The target is the bacterial YaeQ family protein, or possibly one domain of it.

Target sequence: MAQKATIYKAHINIADLDRHVYVDMTHTIACHPSETLQRMMLRLLAWGLNADENLTFTKGVSAADEPDLWCKNLSDEIELWIDLGLPDEKRIRKASNRSKQVIIFAYGDRAAPIWWQQNKIKINQFDNISVVYIKDETLAELEALIERSMQLQLTIEGEQAWLSSNNGDCTIIPEWWHR

The binder is a 66-residue minibinder that begins as follows.

Starting binder sequence: DRYEKYKKQFLELLAQGKSPIQAFVELRKQAAKDANGNGNAYLMAAVMVYLDIKAGKIDLSEVRRQ

Every structure and every outcome below was computed from models and interface scoring; nothing was measured in an experiment.

The site lies mostly on target strands: Asn13, Ile14, Ala15, His20, Tyr22, Val23 and Asp24 on one side, and Gln153, Leu154, Thr155, Glu157, Trp162, Ser164 and Asp169 on the other, with Leu17 in a loop. The binder covers it with two helices. In helix 2, Ile21, Phe24 and Val25 supply greasy contacts, Arg28 hydrogen-bonds, Lys29 pairs with the target's Asp169, and Ala32 sits against Gln153. In helix 3, Asn40, Leu43, Met44, Val47 and Tyr50 face the target, and Lys54 pairs with its Glu157.

## Design 1: positions 21 and 32

Q: Ile21 packs against the target's Glu157 and Trp162, and Ala32 against its Gln153. What do Ile21Arg and Ala32Arg do together?

A: Predicted binding is greatly reduced, and the starting design remains the running best. The variant has no reliable modelled placement, so its new contacts cannot be read. One likely factor is that two large, charged side chains replace a greasy one and a tiny one, but the pair cannot be separated.

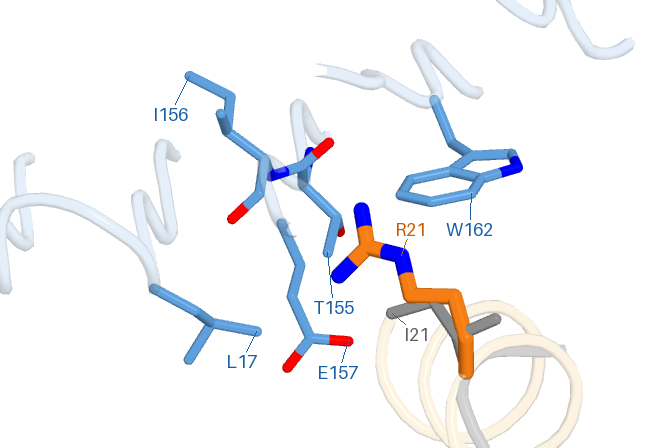
Ile21Arg laid onto the earlier design's pose, with the old side chain gray, the new one orange and target residues, including Glu157 and Trp162, blue. Only one of the repeated predictions is pictured each time, with dashes for its possible hydrogen bonds; some don't hold up in repeat predictions, and the text doesn't count them.

## Design 2: position 29

Q: Lys29 packs on the target's Ser164 and forms a salt bridge with its Asp169. Does Lys29Arg, which keeps the positive charge, serve as well?

A: No, the modelled interaction gets weaker, and the swap is dropped. Arg29 packs on Gln153 and hydrogen-bonds to the backbone of Ser165, while Phe24 gains contact with Ala15. The salt bridge to Asp169 is gone, which may contribute: equal charge does not guarantee the same partner.

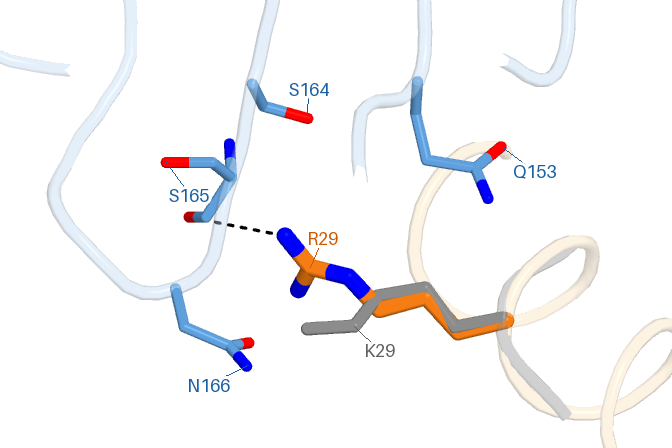
Lys29Arg, with the old binder laid onto the new pose, near target residues Gln153, Ser164, Ser165 and Asn166.

## Design 3: positions 24 and 40

Q: Phe24 packs on the target's Leu17 and Thr155, and Asn40 hydrogen-bonds to its Asn13. What follows from Phe24Lys with Asn40Ala?

A: A large predicted loss, so neither swap is kept. No dependable arrangement of the new side chains emerges. Lysine's charge suits a greasy contact poorly, and alanine's side chain cannot hydrogen-bond; either change, or both, could be responsible.

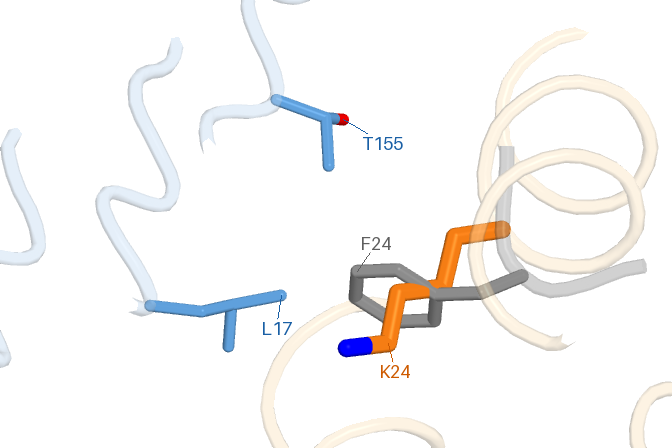
Phe24Lys laid onto the earlier design's pose, near target residues Leu17 and Thr155.

## Design 4: positions 21 and 51

Q: Ile21Arg returns, now with Leu51Trp. Leu51 makes only marginal contact with the target's Leu17 and Tyr22. How does this pair fare?

A: It is predicted to be highly damaging, and the running best stands. The model again gives no trustworthy view of the new contacts. Arginine brings charge to a spot where isoleucine met Trp162 through a greasy surface, a plausible cause, though the much bulkier Trp51 may share the blame.

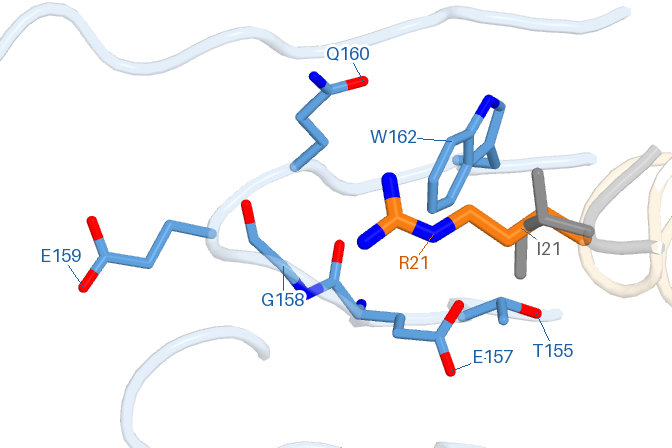
Ile21Arg laid onto the earlier design's pose, near target residues Thr155, Glu157 and Trp162.

## Design 5: position 44

Q: Met44 packs on the target's Tyr22. Can Met44Val, also greasy but shorter, replace it?

A: Predicted binding is strongly reduced, and Met44 stays. The variant's interface is not modelled confidently enough to describe. Valine probably reaches Tyr22 less well, since it is smaller than methionine; being hydrophobic is apparently not sufficient here.

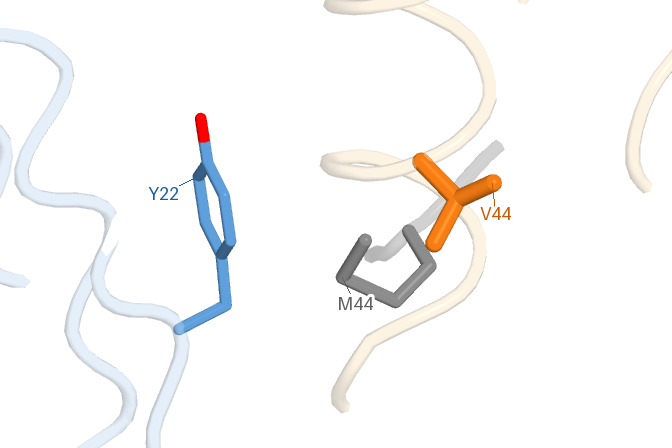
Met44Val laid onto the earlier design's pose, near the target's Tyr22.

## Design 6: position 32

Q: Ala32 rests against the target's Gln153. Would Ala32Gln, able to hydrogen-bond, do more?

A: It does more on paper, yet there is a predicted loss, and alanine remains. Gln32 hydrogen-bonds to Gln151 and Gln153 while still packing on Gln153, and Phe24 gains contact with Ala15. These added contacts do not explain the result; the cost of fitting a larger polar side chain is one possibility.

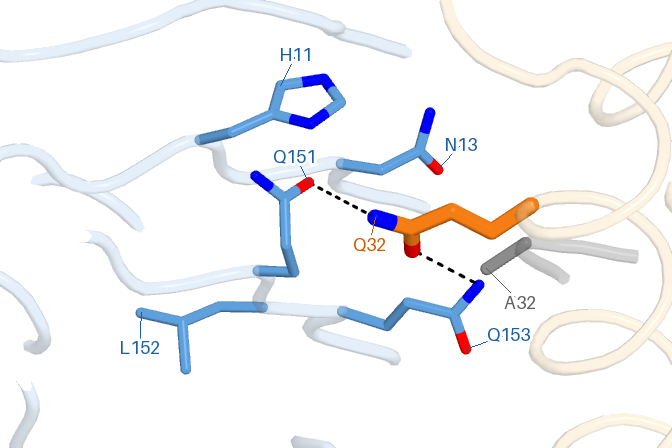
Ala32Gln near target residues Gln151 and Gln153.

## Design 7: position 28

Q: Arg28 hydrogen-bonds to the target's Asn13 and Thr155 and to the backbone of Asn13 and Leu154, and packs on Ala15. Can Arg28Lys stand in?

A: The swap is predicted to be very damaging and is not carried forward. Its placement is too uncertain to list contacts. Lysine keeps the charge but has a single nitrogen at its tip, so it probably cannot replace arginine's whole set of hydrogen bonds.

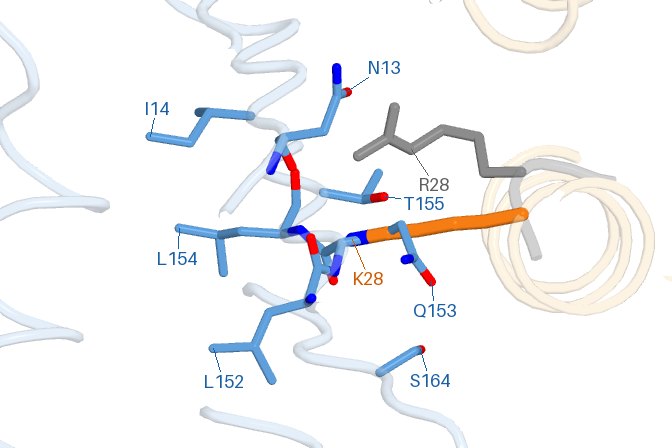
Arg28Lys laid onto the earlier design's pose, near target residues Asn13, Leu154 and Thr155.

## Design 8: position 28

Q: What if the same residue loses its charge but stays polar, as in Arg28Gln?

A: Predicted binding is improved, and Gln28 is carried forward in the new running best. It keeps the hydrogen bonds to Asn13, Thr155 and the backbone of Asn13 and Leu154. Phe24 gains contact with Ala15, whereas Lys29 no longer packs on Ser164 and Asn40 loses its bond to Asn13. Perhaps glutamine meets the same polar partners without the cost of burying a charge.

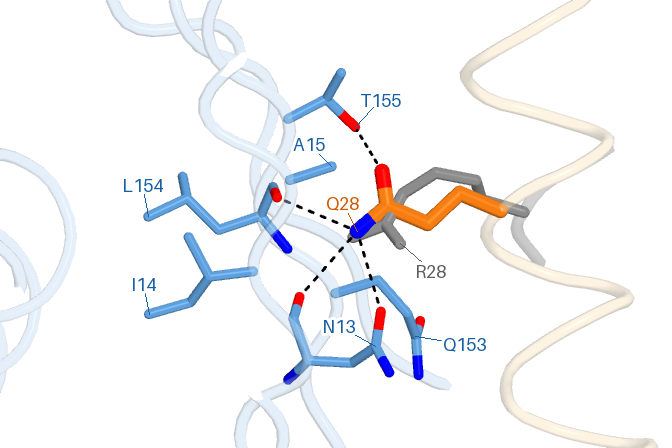
Arg28Gln near target residues Asn13, Ala15, Leu154 and Thr155.

## Design 9: position 29

Q: With Gln28 in place, Lys29 still holds its salt bridge to the target's Asp169. How does Lys29Arg behave now?

A: Predicted binding is unchanged, so the running best keeps Lys29. Arg29 gives up the salt bridge but hydrogen-bonds to Ser164, and its backbone bonds to Gln153. Val25 also gains a backbone hydrogen bond to Gln153, and Gln28 packs there. The new polar contacts may offset the lost charge pair.

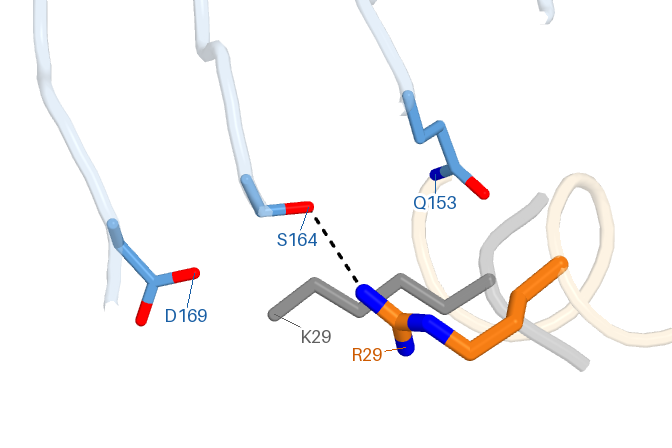
Lys29Arg near target residues Gln153, Ser164 and Asp169.

## Design 10: positions 29 and 37

Q: Lys29Arg is now joined by Gly37Val, in a loop with no steady target contact. Does the loop matter?

A: It seems to: the pair brings a large predicted loss and is dropped. The new interface cannot be read with confidence. Since Lys29Arg alone is neutral in this same background, suspicion falls on Val37, whose bulk may not suit the loop, or on the combination.

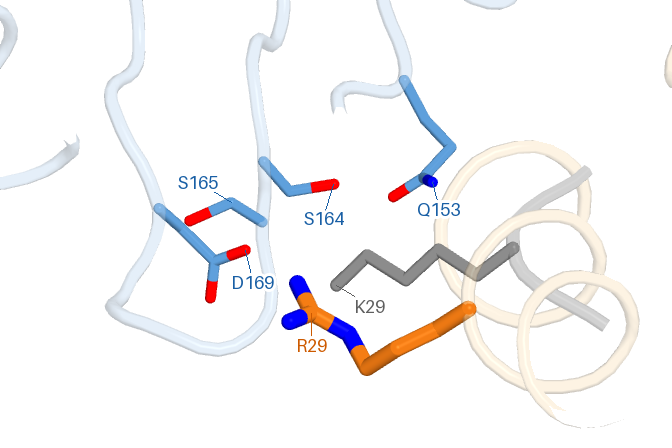
Lys29Arg laid onto the earlier design's pose, near target residues Gln153, Ser164 and Asp169.

## Design 11: position 39

Q: Gly39, in helix 3, makes no steady contact. Can Gly39Arg exploit the target's acidic Asp24?

A: It reaches Asp24, packing on it and forming a salt bridge, and Leu43 gains contact with Asn13. Even so, the modelled interaction is no stronger, and Gly39 stays. A charge pair at the edge may be paid for by the water it displaces.

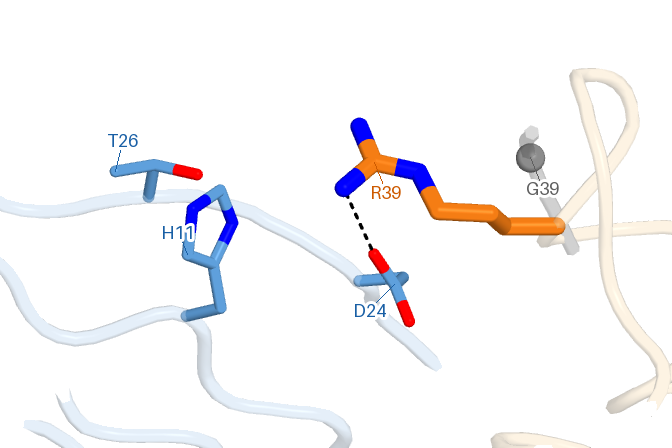
Gly39Arg near target residues His11, Asp24 and Thr26.

## Design 12: position 54

Q: Lys54 forms a salt bridge with the target's Glu157 from helix 3. What does Lys54Pro do?

A: Predicted binding drops sharply, and Lys54 is retained. No reliable placement is available for the variant. Proline has no charge to offer Glu157 and is a poor fit within a helix, so both contact and shape may suffer.

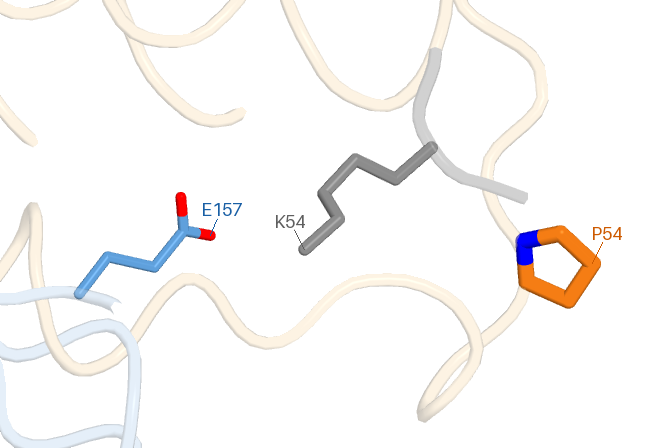
Lys54Pro laid onto the earlier design's pose, near the target's Glu157.

## Design 13: position 29

Q: Lys29His puts a smaller, aromatic and less basic side chain near the target's Asp169. Is the salt bridge missed?

A: Apparently not: the swap is predicted to be tolerated, with no gain to justify carrying it forward. His29 loses the salt bridge, but its backbone hydrogen-bonds to Gln153. Val25's backbone does likewise, and Gln28 both bonds to and packs on Gln153. These contacts may make up the difference.

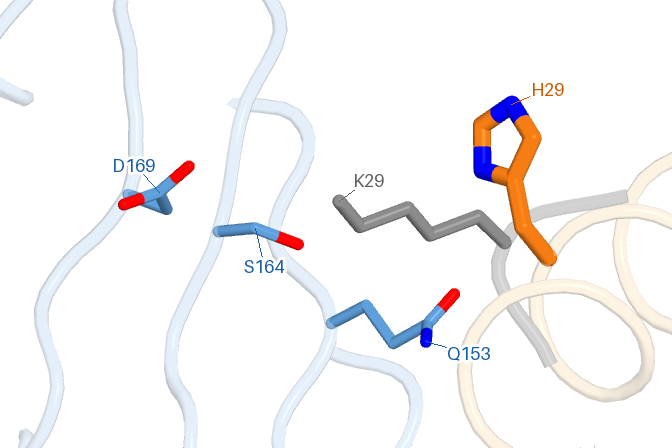
Lys29His near target residues Gln153, Ser164 and Asp169.

## Design 14: positions 37 and 43

Q: Gly37Ala is a small loop change, while Leu43Lys replaces a greasy residue that packs on the target's Tyr22. What happens?

A: The modelled interaction gets much weaker, and neither swap is kept. The binder shifts; Lys43 only grazes Asn13 and Asp24, and Gln28 loses its bonds to Asn13 and to the backbone of Asn13 and Leu154. Lysine's charge is a likely culprit beside Tyr22, but Ala37 is not ruled out.

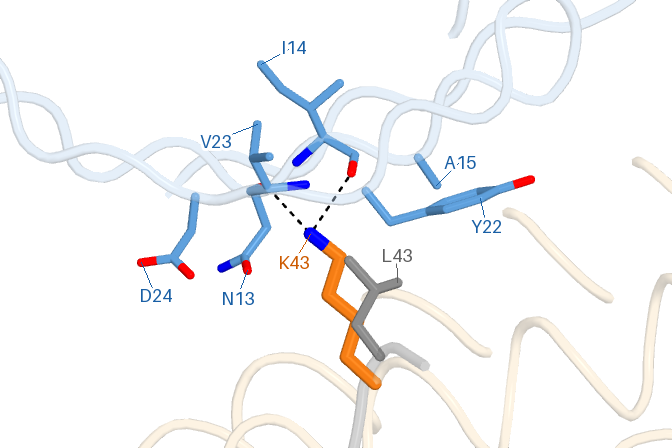
Leu43Lys near target residues Asn13, Tyr22 and Asp24.

## Design 15: position 43

Q: Leu43Ile keeps the atom count and the greasiness, changing only the branching. Is that harmless?

A: Far from it; the swap is predicted to be severely damaging, and Leu43 stays. Ile43 packs on Asn13 instead of Tyr22. Lys29 regains contact with Ser164, but Gln28 loses its bonds to Thr155 and to the backbone of Asn13 and Leu154. The different shape of isoleucine may disturb the fit that those bonds need.

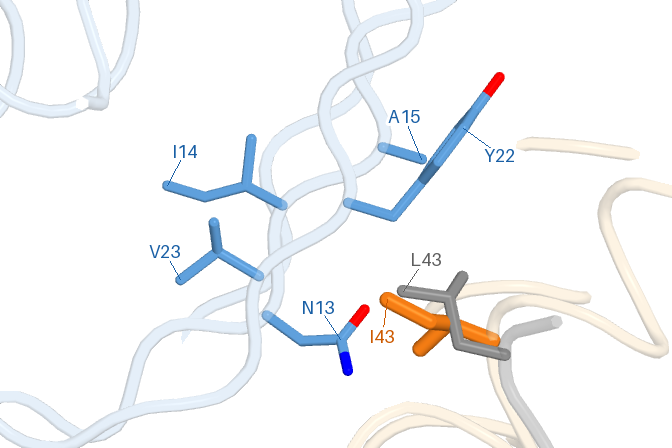
Leu43Ile near target residues Asn13 and Tyr22.

## Design 16: positions 28 and 50

Q: Gln28 hydrogen-bonds across two target strands, and Tyr50 packs on the target's Leu17 and Glu157 while bonding to Glu157. What do Gln28Phe and Tyr50His do?

A: Together they give a large predicted loss, leaving the running best in place. Their contacts cannot be assigned reliably. Phenylalanine's side chain cannot hydrogen-bond, which probably hurts at position 28; the share due to His50 is unknown.

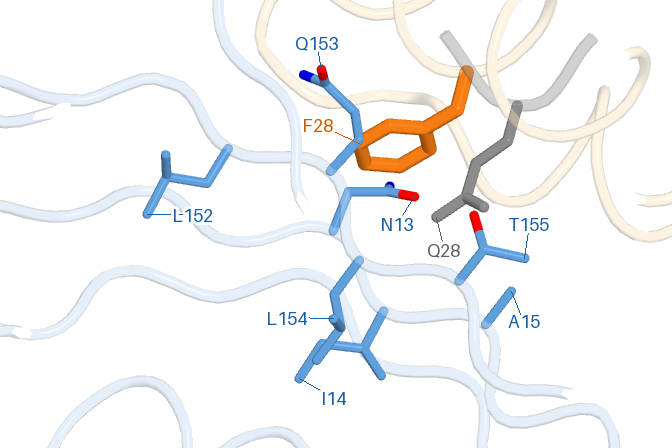
Gln28Phe laid onto the earlier design's pose, near target residues Asn13, Leu154 and Thr155.

## Design 17: position 29

Q: Lys29Tyr offers a large aromatic ring with a polar tip. Does it find a use near the target's Asp169?

A: It packs on Gln153 and hydrogen-bonds to Asn166, yet predicted binding falls heavily, and Lys29 remains. The lost salt bridge is a weak explanation, because arginine and histidine lose it at no cost in this background. The contacts leave the size of the drop unexplained.

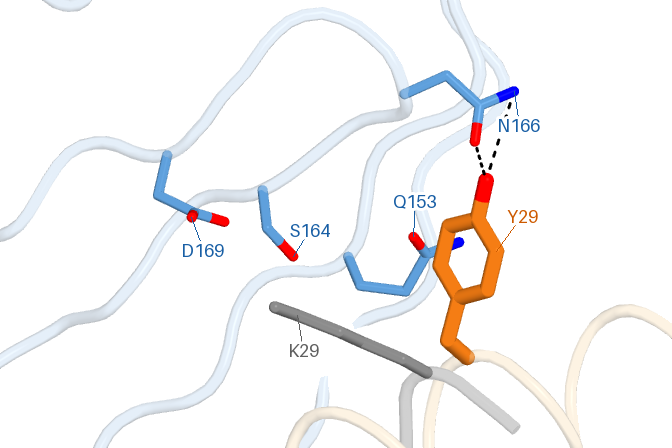
Lys29Tyr near target residues Gln153, Ser164, Asn166 and Asp169.

## Design 18: positions 25 and 40

Q: Val25 packs on the target's Thr155 and Trp162; Asn40 now hydrogen-bonds to the backbone of Tyr22. What do Val25Ile and Asn40Gln, each one carbon longer, achieve?

A: The pair is predicted to be advantageous, and both swaps are carried forward. Ile25 keeps the same partners. Gln40 bonds to the backbone of both Tyr22 and Asp24, and Leu43 gains contact with Asn13. The longer polar reach may help, but the two contributions cannot be told apart.

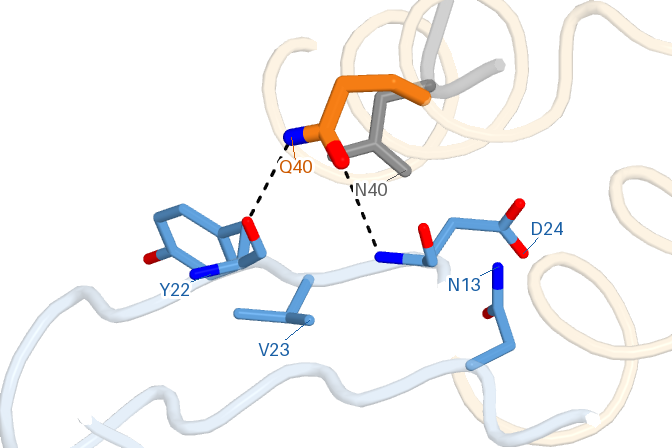
Asn40Gln near target residues Tyr22, Val23 and Asp24.

## The overall best

The last running best is the overall best, carrying Arg28Gln, Val25Ile and Asn40Gln. Its predicted binding is far better than that of the starting design.

Final binder sequence: DRYEKYKKQFLELLAQGKSPIQAFIELQKQAAKDANGNGQAYLMAAVMVYLDIKAGKIDLSEVRRQ

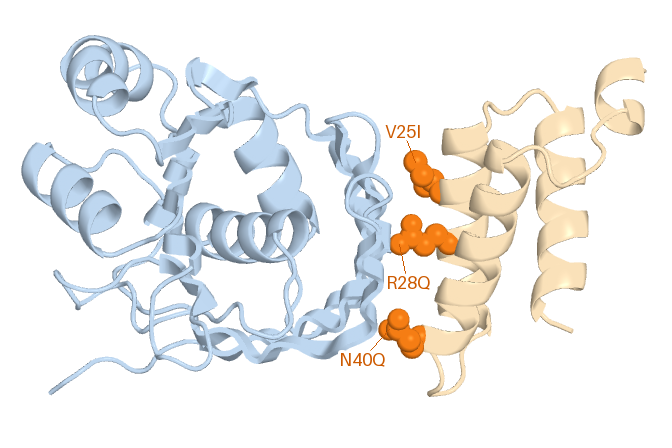
The whole final complex, with the target pale blue, the binder pale orange and the side chains that differ from the start shown as orange spheres.

## What this target wants from a binder

Q: Which positions carry the interface, and what does each need?

A: The predictions favor a greasy core with precise polar contacts around it. Leu43 and Met44 should stay as they are near the target's Tyr22, since even Ile43 and Val44 bring large predicted losses. Ile21 and Phe24 look best left hydrophobic, although their charged replacements were only tried alongside other swaps. Ile25 suits the Thr155 and Trp162 surface, with its own benefit unproven.

Position 28 wants an uncharged polar side chain that bonds to both target strands: glutamine is favored over arginine, and lysine fares far worse. At position 40, glutamine's bonds to the backbone of Tyr22 and Asp24 look useful, though its gain came jointly with Ile25. Lys54 should keep its charge opposite Glu157, and proline is to be avoided there. Tyr50 makes good modelled contacts, but its one replacement was never isolated.

Position 29 is more forgiving: with Gln28 present, lysine, arginine and histidine are predicted to be equivalent, but tyrosine is not. Ala32 is best kept small, Gly37 is risky to change, and Arg39 adds a salt bridge without a predicted gain. The broad lesson is that extra contacts alone do not ensure stronger predicted binding; they must come without disturbing the fit of the rest.